# Fitting a helical minibinder to a ribonuclease P protein

An exposed phenylalanine, near the end of a helix and beside a glutamate, marked this site on the ribonuclease P protein component of *Lactobacillus helveticus*. The binder facing it was a 71-residue miniprotein. All structures and binding outcomes here were computed, and none was measured in an experiment.

Target sequence: MRKSYRVKSEKDFQQVFESGNSVANRAFVIYKVEKPENKHFRVGISVGKKVGHTAVARNRLKRYIRAVIDEEKLEIDPQVDFLIITRPYARNFDMVKVRKNLLHALALAHIIEEMPDEVEEN

Starting binder: GMSSIIELYALIALLFFDYREGGMSEEEYERQFRIILEAYRAENRLDDEAFERLLRKIERSLERAARRYEQ

This is the structural model for those sequences.
Amino acid sequence: MRKSYRVKSEKDFQQVFESGNSVANRAFVIYKVEKPENKHFRVGISVGKKVGHTAVARNRLKRYIRAVIDEEKLEIDPQVDFLIITRPYARNFDMVKVRKNLLHALALAHIIEEMPDEVEEN
Amino acid sequence: GMSSIIELYALIALLFFDYREGGMSEEEYERQFRIILEAYRAENRLDDEAFERLLRKIERSLERAARRYEQ
Repeated sequence: MRKSYRVKSEKDFQQVFESGNSVANRAFVIYKVEKPENKHFRVGISVGKKVGHTAVARNRLKRYIRAVIDEEKLEIDPQVDFLIITRPYARNFDMVKVRKNLLHALALAHIIEEMPDEVEEN
Repeated sequence: GMSSIIELYALIALLFFDYREGGMSEEEYERQFRIILEAYRAENRLDDEAFERLLRKIERSLERAARRYEQ
């Protein structure tokens, strides 16, 4: 994921959090703020020590999250800054579980459109 | 330590949603909230005014999140 797509400054993180515009599923909390002037989205990713006890474990989850964002970058609303805060339930998730749960959370936040996966219930 | 505003916000968000989903009592939520904020204040050596400004910003954000969650 390119550096320009990352929320990096403390001020930018603070702005998104202070919006209070948030939703959660069991694995992720999503905060967003509308940015009408953006040419593309920016994303901040948090994986804390409650989610992974080692730096290796935390970095693995970050890589999975970034991979999902890279896969979906054309579907993500370009006019938002958003934060992905990983919950302890996601500890030890593989790529399949990260993708499923993250896409669900992003759809709840209206950052992406609802995914067709709902059809497989039949 | 708790020296990063990013880490602070992440911990507060996690605590808030865990509480809202029934993962702890109100007493335990308030206790954990205080612990997190006091650790951040100590690590960053915030005076009373800076700490009160920070607390108000966090409370406003959580109030907004609470209203959206109800809908």

That phenylalanine, target F17, touched Y9 on binder helix 1 and S61 on binder helix 3. Helix 1 also reached across the target's strands, while helix 3 ran along target residues E18 to N21. Each mutant was built on the best design so far, called the template, and every replacement was in the binder.

## 1. R68T

When R68T was introduced into the template, predicted binding was essentially unchanged. The arginine, on helix 3, had rested against target N21 and hydrogen-bonded to it, whereas threonine touched target S22. The bond to N21 therefore seemed dispensable. The starting design remained the template.

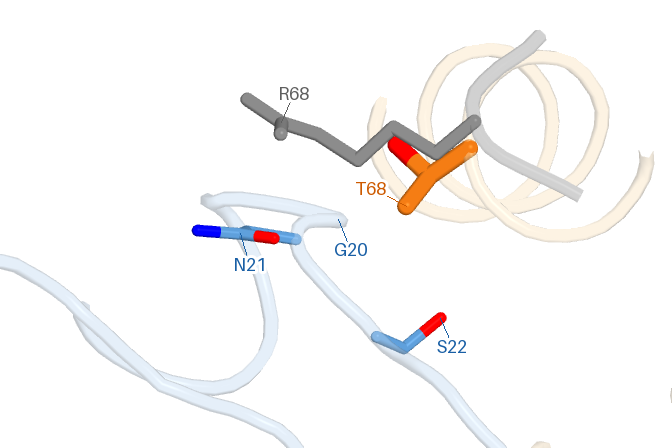
R68T is shown near target G20, N21 and S22, with the old side chain gray, the new one orange and target residues blue. The close-ups each come from a single predicted structure, whose polar contacts are dashed; a bond that most other predictions lack is treated as absent in the text.

## 2. F17R

Swapped into the template, F17R severely impaired modelled binding. Binder F17, on helix 1, had covered target strand residues S22, A24 and V29. Arginine still reached them, hydrogen-bonding to S22, but brought its positive charge close to target R87. The binder shifted, and its E21 lost a salt bridge with R87. Repulsion and the loss of an aromatic cover probably both contributed, and phenylalanine stayed.

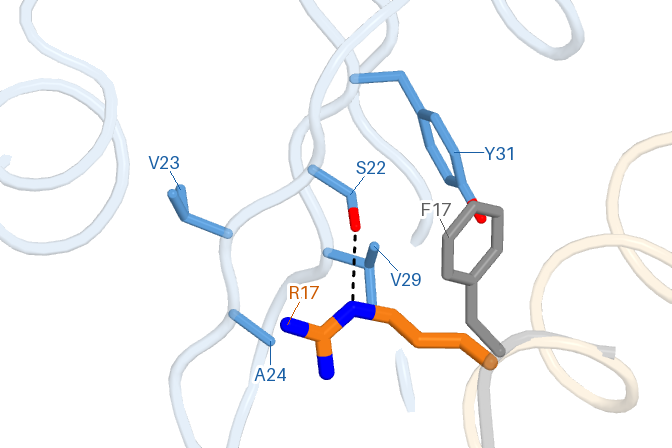
F17R is shown with target S22, V23, A24, V29 and Y31, the old binder overlaid on the new pose.

## 3. I6Q

Against the template, I6Q was predicted to bind far more weakly. The isoleucine, early in helix 1, had lain against target F13. With glutamine the binder could not be placed reliably, so no new contacts could be read. A polar amide was plausibly a poor substitute for a hydrocarbon beside that ring, and the mutant was dropped.

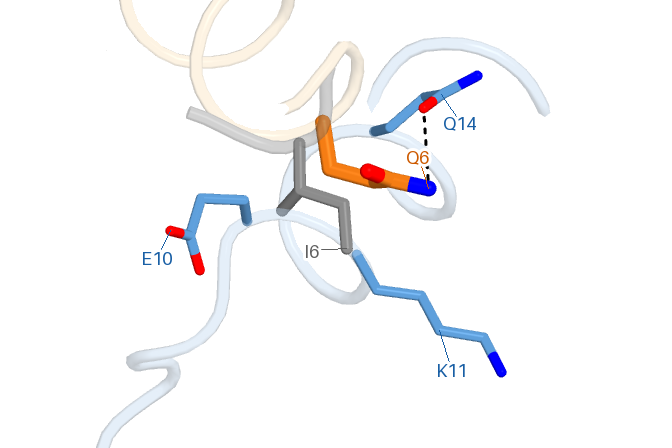
I6Q is shown with target E10, K11 and Q14, the old binder overlaid on the new pose.

## 4. A65Q

Computed binding after A65Q improved slightly. The alanine, on helix 3, had met target G20 through a hydrogen bond between their backbones. Glutamine extended to target Y31, leaning on it and hydrogen-bonding to it. Its length and polar tip apparently let it use a partner beyond a methyl group's reach. This mutant became the template.

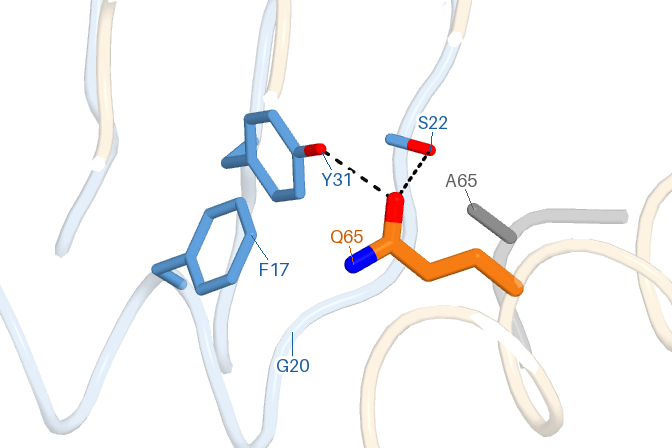
A65Q is shown with target F17, G20, S22 and Y31.

## 5. K57R

The K57R mutant, built from the new template, was predicted to be neither stronger nor weaker. The lysine, on helix 3, had only grazed target Q14 and E18, while arginine formed a salt bridge with E18. However, binder S61 lost its hydrogen bond to the backbone of target F17, so gains and losses may have cancelled. Lysine was retained.

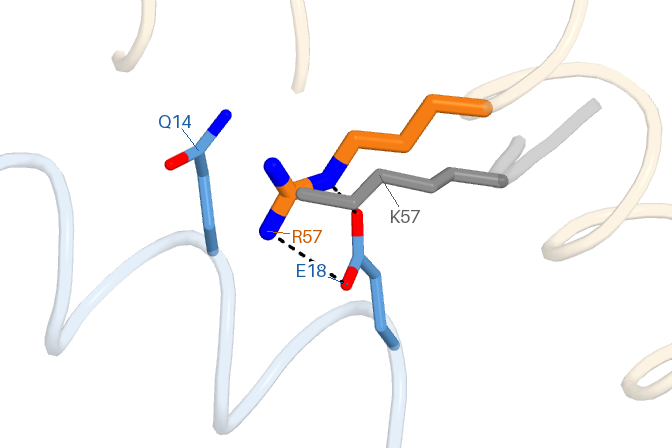
K57R is shown with target Q14 and E18.

## 6. A10T

When A10T was introduced, predicted binding improved slightly. The alanine, on helix 1, had scarcely reached target S46 and I85. Threonine settled against S46 and hydrogen-bonded to it, suggesting that a small hydroxyl-bearing side chain suited this strand serine. Binder L11 also gained contact with target K50, and binder Q65 with target S22. A10T joined A65Q in the template.

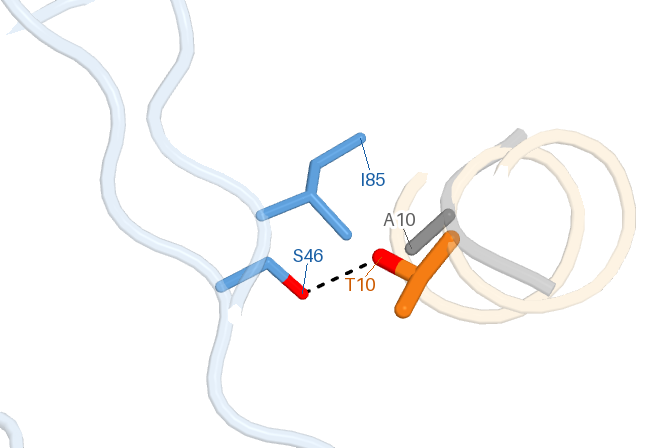
A10T is shown with target S46 and I85.

## 7. I5L, S61E and Q65S

Swapped in together, I5L, S61E and Q65S greatly impaired modelled binding. Binder I5 had touched target E10 and Q14, binder S61 had sat against target F17 and E18, and binder Q65 had hydrogen-bonded to target S22 and Y31. The mutant had no trustworthy placement. The new glutamate may have repelled E18, and serine may have been too short to replace glutamine, but no single replacement could be blamed. None was kept.

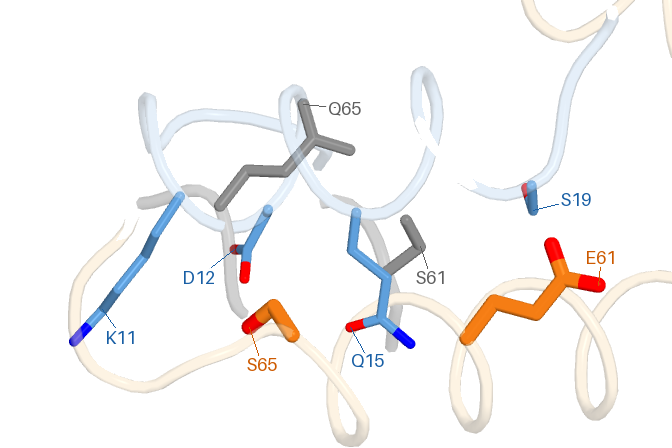
Q65S and S61E are shown with target K11, D12, Q15 and S19, the old binder overlaid on the new pose.

## 8. I5M, I6E and R45D

Compared with the template, the mutant carrying I5M, I6E and R45D was predicted to be much weaker. The methionine kept contact with target E10 but not Q14, and the glutamate still lay against target F13. Binder position 45, in a loop, made no lasting target contact in either form. Binder Y9 also lost its hydrogen bond to target Q14.

A charge against F13 was a plausible cause, consistent with I6Q, although this mutant did not isolate it. All three replacements were discarded.

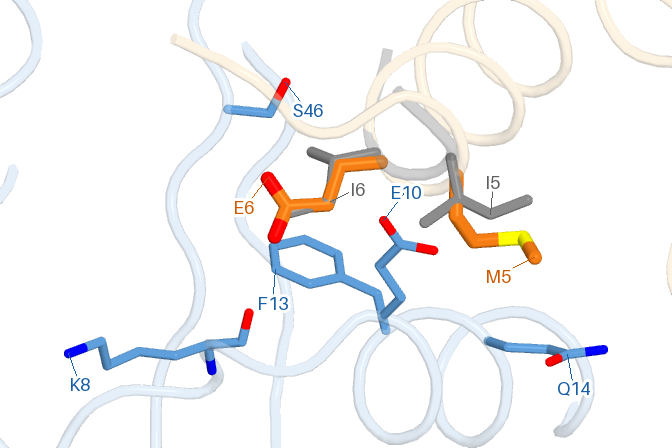
I6E and I5M are shown with target K8, E10, F13, Q14 and S46.

## 9. K57R

Computed binding after K57R, now on the template containing T10, remained comparable. Lysine had touched target E18, and arginine again added a salt bridge. Binder Y69 gained hydrogen bonds to the backbone of target S22 and V23, but binder S61 lost its hold on target F17. This looked like another even exchange, and the template stood.

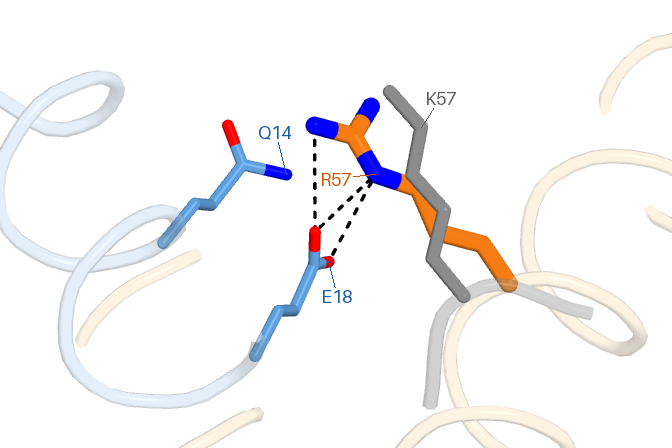
K57R is shown beside target Q14 and E18.

## 10. S4T

The S4T mutant was expected to bind about as well as the template. The serine, in the loop before helix 1, had no persistent target contact, and threonine merely brushed target E10. An extra methyl group at this fringe presumably had little to act on, and it was not carried forward.

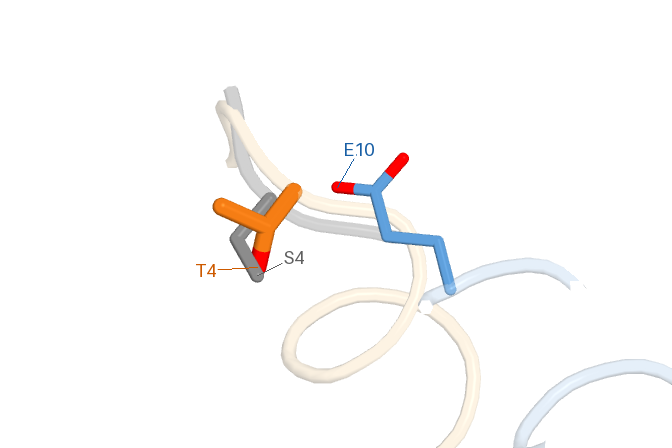
S4T is shown with target E10.

## 11. S61A

With S61A in the template, predicted binding was left essentially unchanged. Alanine could not make serine's hydrogen bond to the backbone of target F17, but still fitted against F17 and E18. Binder R64 meanwhile gained a bond to the backbone of target S19. A compact fit may have mattered more here than the hydroxyl. Serine stayed.

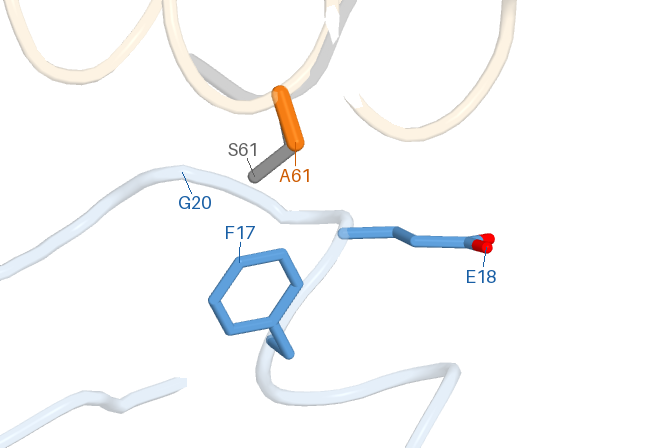
S61A is shown with target F17, E18 and G20.

## 12. L62F

Placed in the template, L62F impaired modelled binding. The leucine, on helix 3, had made no consistent target contact, whereas phenylalanine reached target F17. Yet binder Y9 lost its hydrogen bond to target Q14, and binder L11 and F17 lost contact with target K50 and S22, respectively. The bulkier ring may have disturbed the seating of helix 1, and it was rejected.

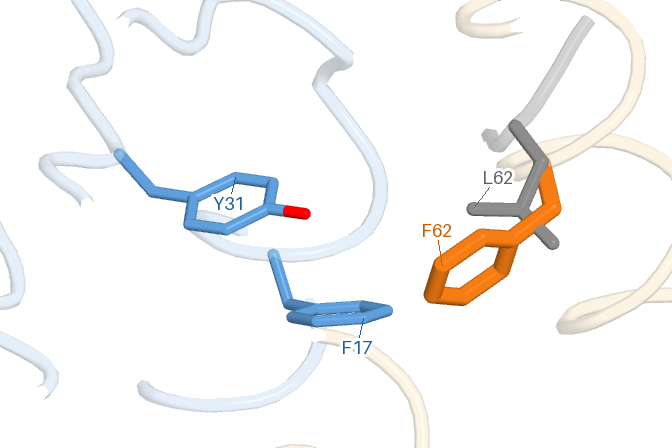
L62F is shown with target F17 and Y31.

## 13. R64Y

R64Y and the template were about equivalent in predicted binding. The arginine, on helix 3, had hydrogen-bonded to the backbone of target E18, while tyrosine lay along target S19 and G20. Binder Y9 and L11 lost the same contacts as with L62F, so those losses alone were unlikely to explain that mutant's decline. The template kept arginine.

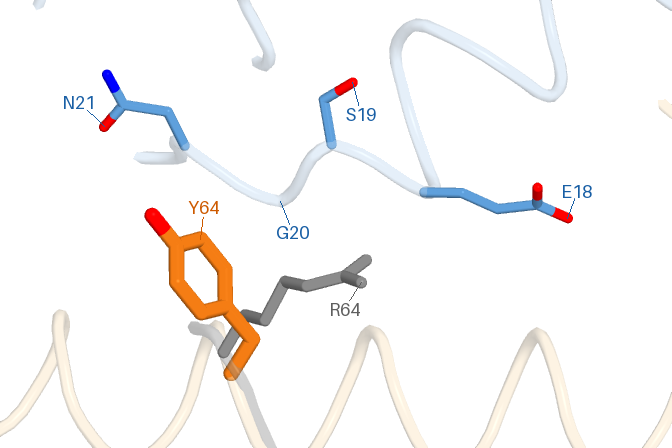
R64Y is shown with target E18, S19, G20 and N21.

## 14. R64D

Computed binding after R64D remained comparable. Aspartate gave up the backbone hydrogen bond and only skimmed target E18 and G20, while binder T10 gained contact with target I85. Tolerance of both a ring and a reversed charge suggested that binder position 64 contributed little. The template was unchanged.

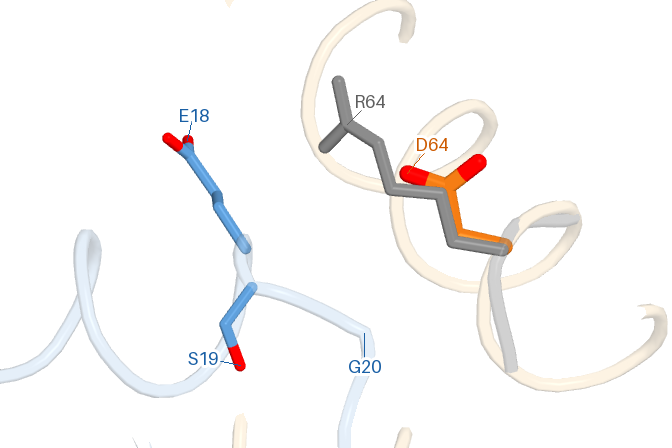
R64D is shown with target E18, S19 and G20.

## 15. K57E

The K57E mutant was predicted to be a weaker binder than the template. Lysine had rested on target E18. Glutamate hydrogen-bonded to target Q14 but put a negative charge near E18, and binder Q65 lost its hold on target S22. Since lysine and arginine had performed alike, charge repulsion was a reasonable explanation. The replacement was dropped.

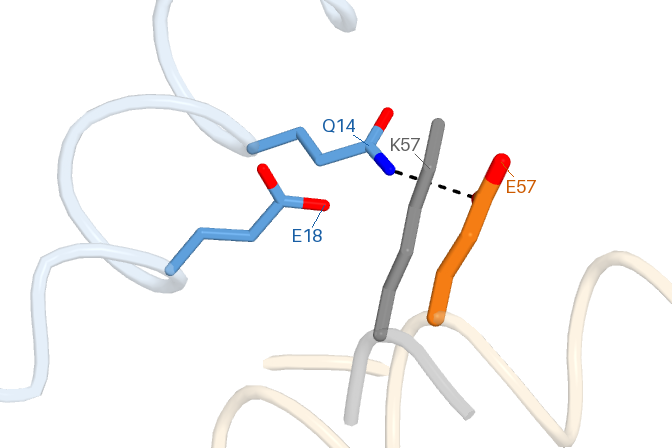
K57E is shown with target Q14 and E18.

## 16. R20M, F51Y and K57R

When R20M, F51Y and K57R were introduced together, predicted binding improved. Arginine again added a salt bridge with target E18, this time with binder S61 keeping its backbone hydrogen bond, and binder R64 gained one to the backbone of target S19. Binder positions 20, on helix 1, and 51, on helix 3, had no stable target contact before or after.

K57R alone had made no real difference to this template, so one or both companions probably mattered, though the contacts did not show how. All three were kept.

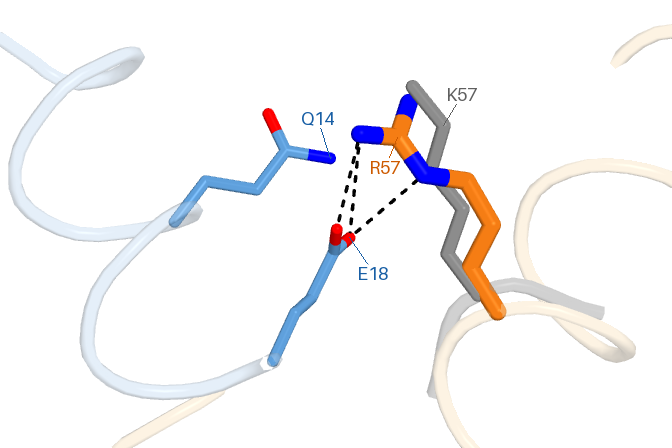
K57R is shown next to target Q14 and E18.

## The resulting binder and what the target favored

The best design carried A10T, R20M, F51Y, K57R and A65Q. It was predicted to bind far better than the starting design, with a confidently modelled interface.

Final binder: GMSSIIELYTLIALLFFDYMEGGMSEEEYERQFRIILEAYRAENRLDDEAYERLLRRIERSLERQARRYEQ

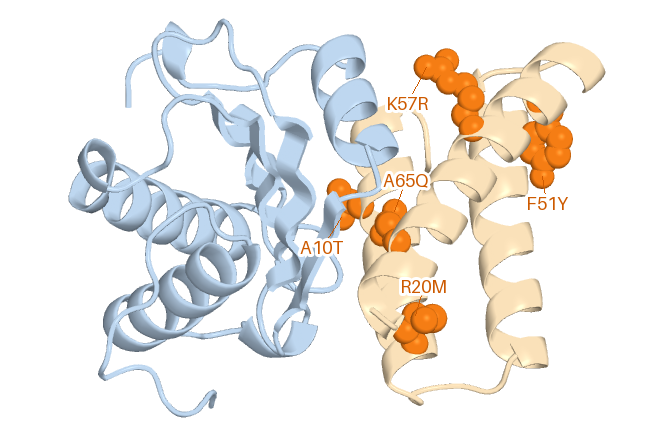
The whole final complex is shown with the target pale blue, the binder pale orange and side chains that differ from the start as orange spheres.

On binder helix 1, the predictions favored hydrophobic anchors: isoleucine at 6 against target F13, and phenylalanine at 17 over target A24 and V29. A threonine at 10, bonding to target S46, helped slightly. Binder Y9, A13, L14 and E21 also lined the interface but were never varied.

On helix 3, they favored a glutamine at 65 reaching target S22 and Y31, a positive side chain at 57 beside target E18, and apparently a small residue at 61. Binder positions 4, 64 and 68 tolerated the replacements tried. The predictions argued against a polar residue facing target F13, extra bulk at binder position 62, positive charge near target R87 and negative charge near target E18.